Substitutions in a minibinder against a Bacteroidota response regulatory domain-containing protein

The target was a response regulatory domain-containing protein from Bacteroidota: MDTGNKPHKNSIAFINDKSPLIDIICNDLTASGIEILFRSENIQDGLTQLSALTELPKAIIIDLNFEDKNVLAQVRELKAKYPSIRLIGYGDIDDTDETVQALTEIGIKSYLPIGSDADDFKRVIEKV

The starting binder was: PLLFAAGNQTPEVAELYRQAMKQFQELLAELFAAYPGDRAALRAEMERRIEAIPDEDSREIQRDHLDRVRRNQ

This is the structural model for those sequences.
Amino acid sequence: MDTGNKPHKNSIAFINDKSPLIDIICNDLTASGIEILFRSENIQDGLTQLSALTELPKAIIIDLNFEDKNVLAQVRELKAKYPSIRLIGYGDIDDTDETVQALTEIGIKSYLPIGSDADDFKRVIEKV
Amino acid sequence: PLLFAAGNQTPEVAELYRQAMKQFQELLAELFAAYPGDRAALRAEMERRIEAIPDEDSREIQRDHLDRVRRNQ
């Protein structure tokens, strides 16, 4: 009998899912055996969906195209509530951007730029 | 020098850049579906589509997006 508390699966979620490209990526990830637990439109919806799960994803991909200017506070809340989930940023990455630097300090460990394909996603997810 | 979040730009300029990136990603999604596993063909078609944009400002914005994708690859 598994007493491991949290059975780990190769599972992820998407938060702030604004990109039409992600549908294609998700199809490929699913075909490769990666389970996608949810795709939320914003961080608050993502927090709500996380609170309803019995198994947490091992990683969350956050689209960095934020409409809400309180993005740093929301990402900080996500990391504080779920510190074991690896956060991966997706978007138009500018390595000198102060917002990107702040996100890294909060806990975003990896970034996937616009134009990443499913193999790029798999590579970053597997590093978890 | 493009910003996805509405940082230091006026709301109107920030919205134009947001729309341009949405259009760029929609084009990418179309071409990912059309050229599965063929990155060279995808990029060649992407370049062709961008160079065919009639509006010069729009074309330059999309060129810049494509350049950043290429640099990150």

All structures and binding outcomes here came from computational prediction, and none was measured in an experiment.

Given F to V at position 32 and Q to R at position 73, the first mutant was expected to bind less well than the parent sequence. Binder F32, on helix 1, had lain against target L21, I24, S116 and D117, whereas the terminal Q73 had no stable partner. The mutant could not be placed reliably. Valine was probably too short for that partly hydrophobic patch, although the two effects were not separated.

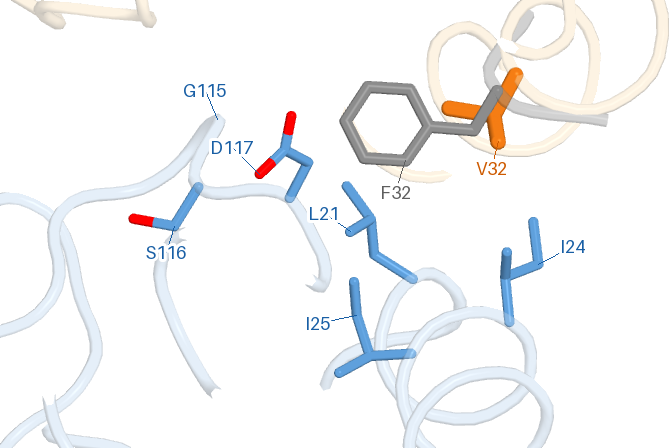
F to V at position 32, overlaid on the parent pose, with the old side chain gray, the new one orange, and target residues including L21, I24, S116 and D117 blue. These views use one predicted model apiece and draw its polar contacts as dashes; the description keeps to bonds found in a majority of the models.

The predicted consequence of R to P at position 68 was weaker binding. The arginine, on helix 3, had formed a salt bridge with target D92, and no dependable complex emerged without it. Proline both removed the charge and may have distorted the helix.

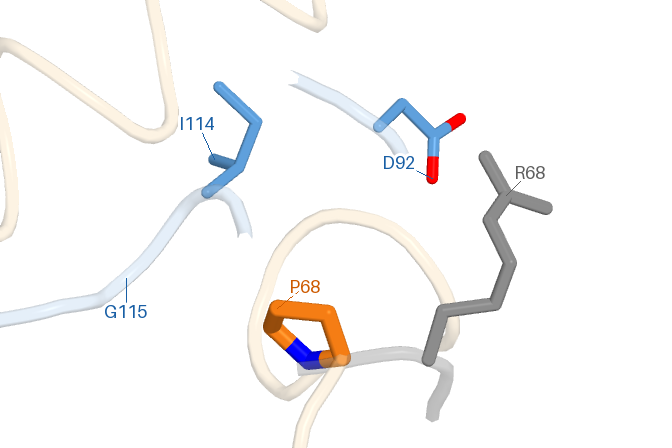
R to P at position 68, overlaid on the parent pose, with target D92, I114 and G115.

A mutant carrying R to E at position 39 and V to A at position 69 underperformed the parent sequence in modelled binding. Binder R39, on helix 2, had paired with target D117 and D120, while V69, on helix 3, had covered target I114 and G115. The docking became uncertain, plausibly through repulsion between carboxylates, lost nonpolar contact, or both.

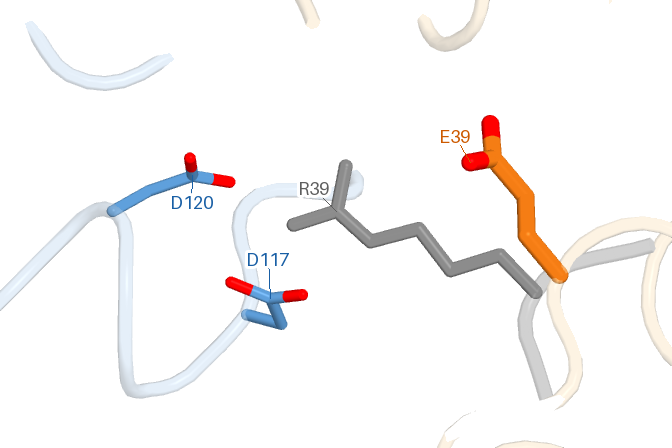
R to E at position 39, overlaid on the parent pose, with target D117 and D120.

Following Q to A at position 25 and N to R at position 72, the binder was predicted to bind more weakly. Its Q25, on helix 1, had hydrogen-bonded to target S19 and touched P20 and I114; its N72, on helix 3, had rested on target P113. Alanine could not supply that hydrogen bond and arginine may have been too bulky, but no clear arrangement emerged to confirm either idea.

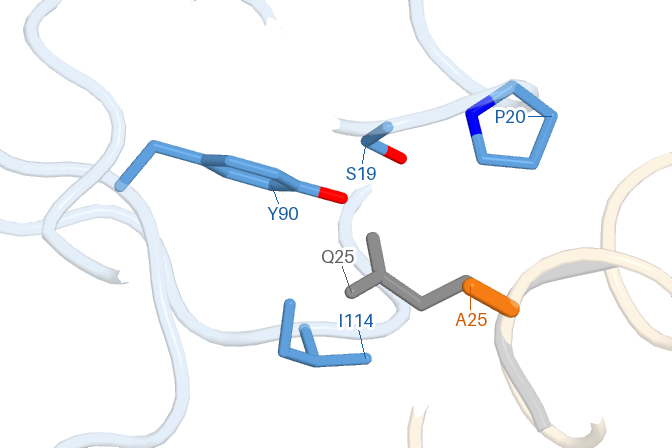
Q to A at position 25, overlaid on the parent pose, with target S19, P20 and I114.

Within helix 1, R to H at position 18 and M to V at position 21 decreased the computed affinity. Binder R18 had only grazed target N65, but M21 had leaned on target D92 and I114. The mutant's placement was unresolved. Valine, shorter than methionine and a poorer helix former, seemed the likelier cause.

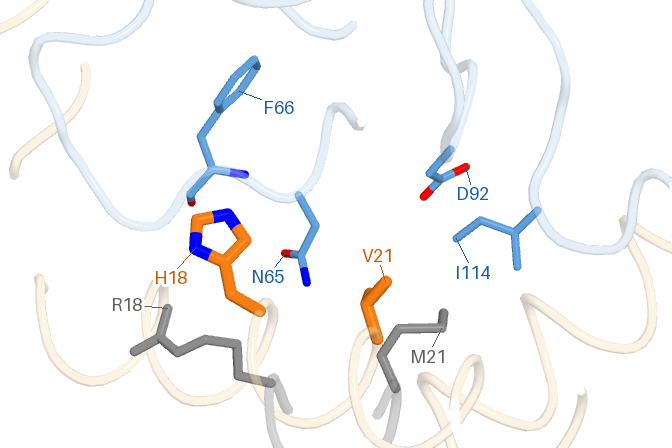
R to H at position 18 and M to V at position 21, with target N65, D92 and I114.

The binder bearing P to S at position 1, F to Y at position 24 and Q to A at position 25 fell below the parent sequence in the prediction. Binder P1 had made no lasting contact, and F24, on helix 1, had sat against target I114. As with the earlier mutant containing A25, no trustworthy complex resulted, which cast suspicion on losing the glutamine.

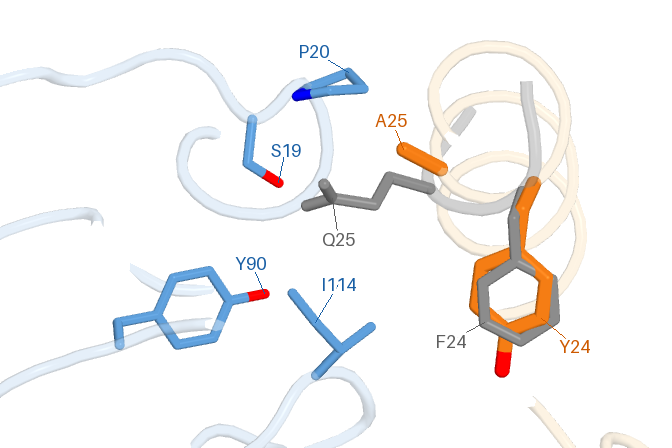
Q to A at position 25 and F to Y at position 24, overlaid on the parent pose, with target S19, P20 and I114.

Given Q to S at position 25, R to E at position 68 and V to L at position 69, binding was expected to fall short of the parent sequence's. Serine shortened the side chain that had reached target S19, glutamate reversed the charge facing target D92, and leucine added bulk beside target I114 and G115. With the docking uncertain, any of these could have contributed.

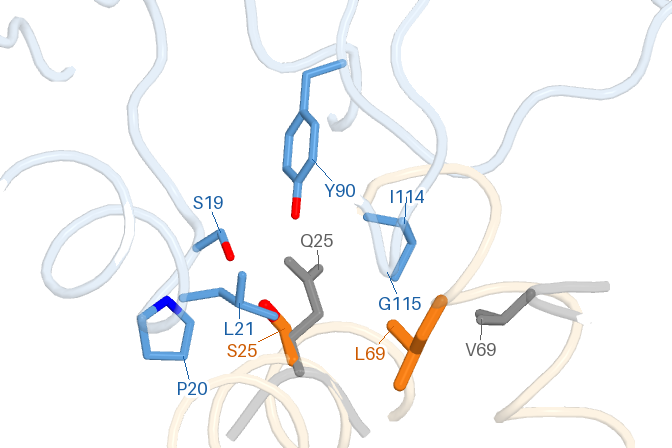
Q to S at position 25 and V to L at position 69, overlaid on the parent pose, with target S19, I114 and G115.

The modelled result of E to P at position 26 and P to E at position 54 was weakened binding. Binder E26 had touched target P20, while P54 lay in a loop without a regular partner. The mutant found no convincing orientation, perhaps because proline interrupted the backbone hydrogen bonding of helix 1.

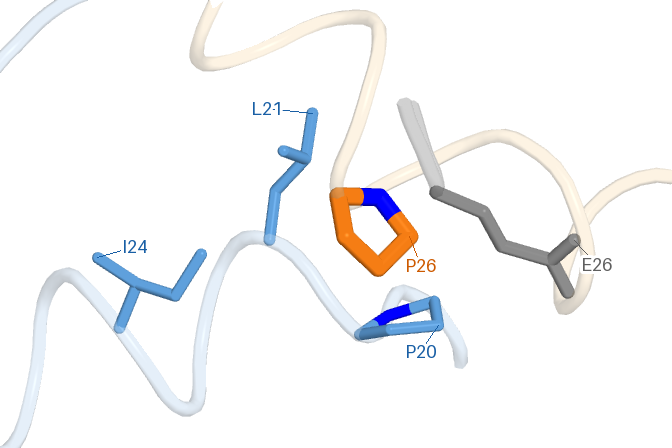
E to P at position 26, with target P20, L21 and I24.

Carrying P to S at position 1 and E to I at position 26, the next mutant outperformed the starting design in predicted binding and became the parent sequence. The binder's N-terminal residue remained unengaged, and I26 met target P20 as glutamate had. A nonpolar side chain may have suited the proline ring, but the unchanged contacts singled out neither substitution.

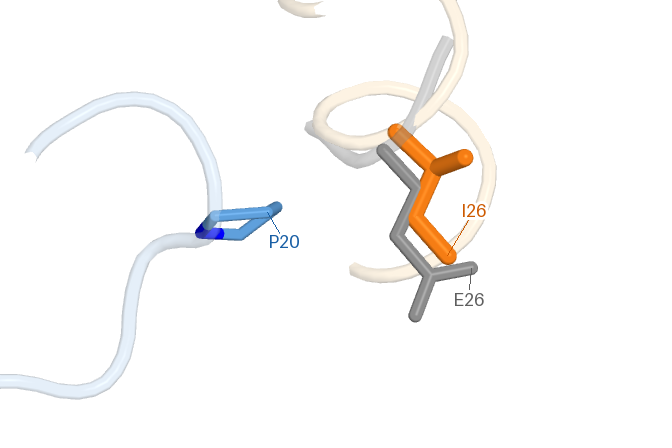
E to I at position 26, with target P20.

Following F to Y at position 24, the binder was predicted to bind far more strongly. The ring still lay against target I114, and the added hydroxyl hydrogen-bonded to that residue's backbone. The binder also shifted, so that its Y17 and H65 both gained hydrogen bonds to target D92, while its M21 left D92 and its Q25 and I26 left target P20. The hydroxyl probably anchored an orientation with better polar pairing. This substitution had appeared earlier alongside A25, which may have masked its benefit. The mutant became the parent sequence.

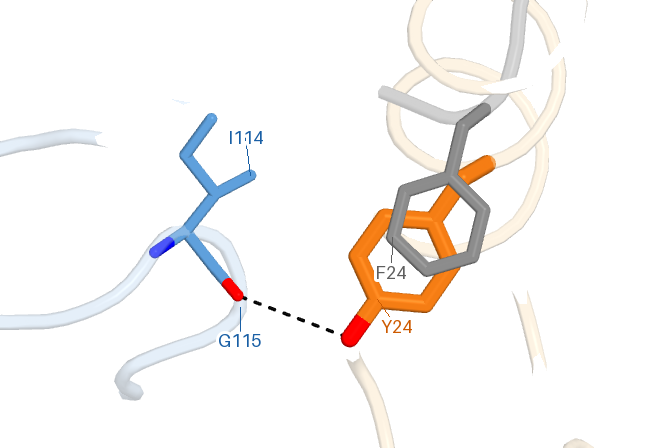
F to Y at position 24, with target I114 and G115.

Together, A to P at position 6 and R to L at position 63 sharply decreased the computed affinity. Neither binder A6, in a loop, nor R63, on helix 3, had consistently touched the target, yet the complex became poorly defined. The contacts did not explain this.

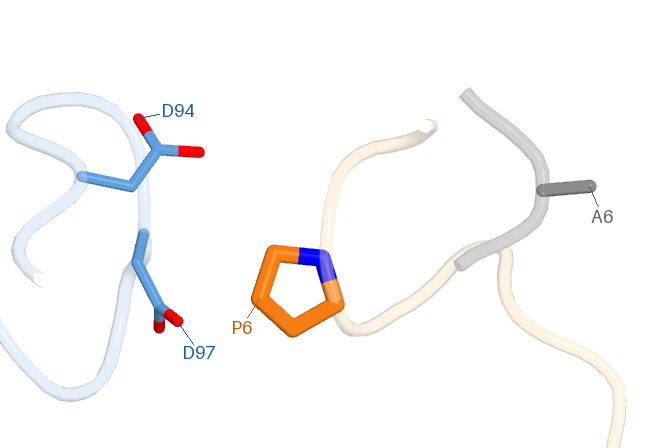
A to P at position 6, overlaid on the parent pose, with target D94 and D97.

The binder bearing A to P at position 6, I to E at position 26 and L to V at position 42 surpassed the parent sequence in the prediction, and all three substitutions were kept. None of these positions, in the loop, helix 1 and helix 2 respectively, held a stable target contact before or after, so the gain had no evident source. Proline being tolerated here suggested that the substitution at position 63 had driven the preceding loss.

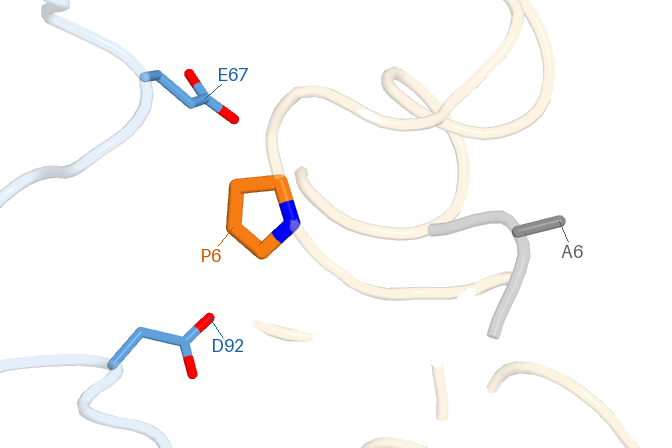
A to P at position 6, with the earlier binder overlaid on the new pose, and target E67 and D92.

Given Y to L at position 24, the mutant was expected to bind far less well than the parent sequence. Tyrosine had covered target I114 and G115 and bonded to the I114 backbone; leucine only brushed I114. The binder moved, picking up some packing elsewhere, but its V69 lost target G115 and its N72 lost hydrogen bonds to target R123. This supported the idea that tyrosine's reach and hydroxyl held the orientation.

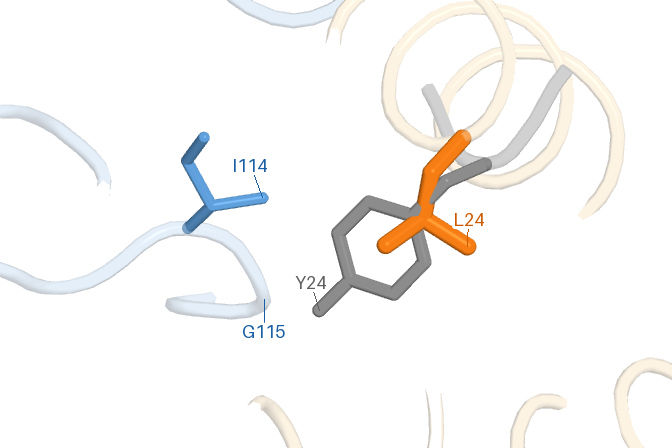
Y to L at position 24, with target I114 and G115.

The predicted consequence of Q to R at position 25 was weaker binding. Arginine stayed against target I114, and binder L28 gained contact there too, but the hydrogen bond to target S19 disappeared. Glutamine's length and amide apparently suited that serine, consistent with the earlier mutants containing alanine or serine here.

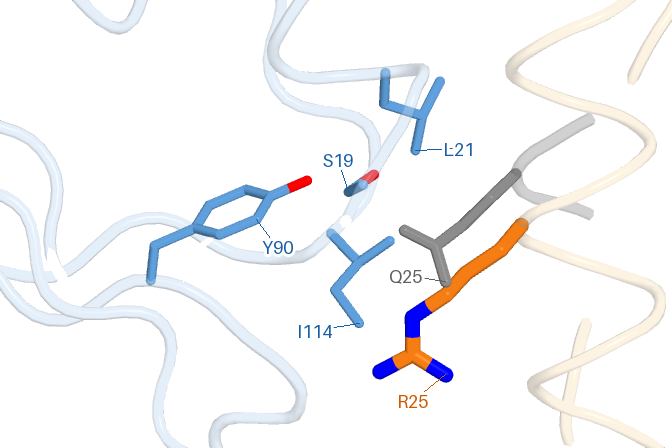
Q to R at position 25, with target S19, L21 and I114.

A mutant carrying R to P at position 39 greatly underperformed the parent sequence in modelled binding. Proline could not replace the salt bridges to target D117 and D120 and may also have disturbed helix 2, and no reliable complex was found. Together with the earlier glutamate mutant, this argued for a positive charge here.

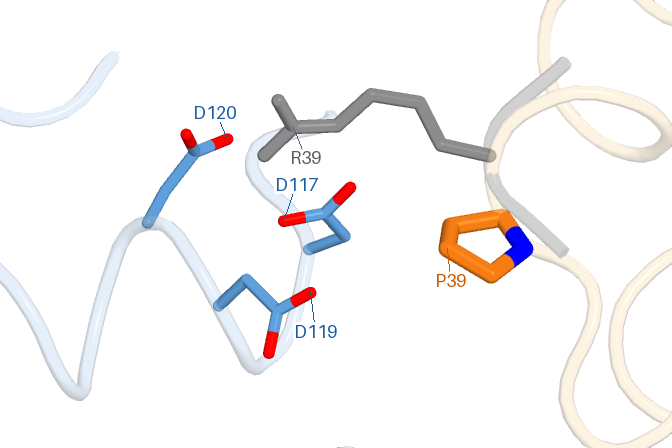
R to P at position 39, overlaid on the parent pose, with target D117, D119 and D120.

Following M to L at position 21 and R to M at position 68, the binder was predicted to bind more weakly. The leucine kept the contact with target I114, but binder M68 merely touched target D92 where arginine had formed a salt bridge. Binder Y17 also lost D92, and Y24 lost its bond to the target backbone. The missing charge may have loosened this network, though the leucine could have contributed.

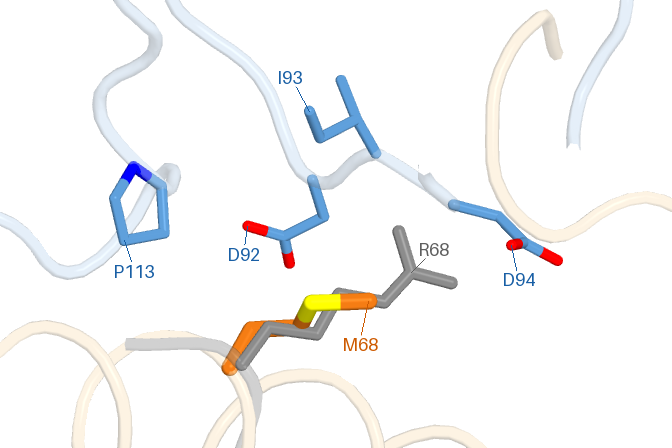
R to M at position 68, with target D92, I93, D94 and P113.

The best design overall, predicted to bind far better than the start, retained the substitutions to S1, P6, Y24 and V42: SLLFAPGNQTPEVAELYRQAMKQYQELLAELFAAYPGDRAAVRAEMERRIEAIPDEDSREIQRDHLDRVRRNQ

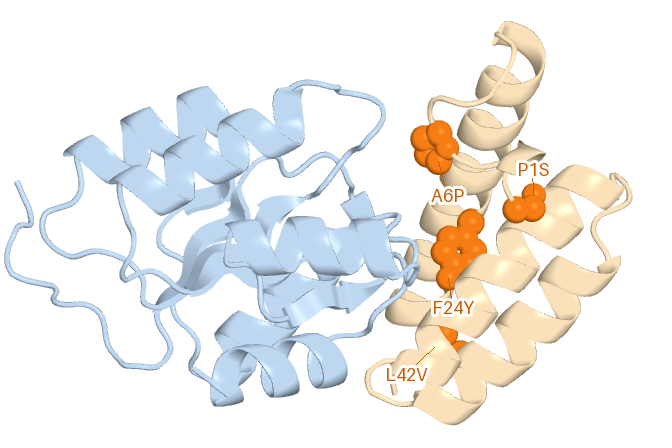
The final complex, with the target pale blue, the binder pale orange, and side chains that differ from the start as orange spheres.

The predictions favored a binder that covered the target's nonpolar surface and paired with the acidic residues around it. Binder M21, Y24, L28, F32 and V69 supplied the cover, over target L21, I24 and P113 to G115. The clearest preference was tyrosine at position 24, whose ring and hydroxyl both engaged target I114. Glutamine was favored at position 25 for target S19, and arginine at position 39 for target D117 and D120. Less directly, the results supported a large hydrophobic residue at position 32 and arginine at position 68, which joined binder Y17 and H65 around target D92. In the final model, binder R18, R71, N72 and Q73 added polar contacts to target E67, D95, R123 and D120 respectively, though none was tested alone.

The predictions disfavored proline in the contacting helices, acidic residues facing the target's aspartates, and smaller side chains at the main packing positions, and possibly the replacement of binder R63. Much of that evidence came from combined substitutions, so it was less firm than the preferences at positions 24, 25 and 39.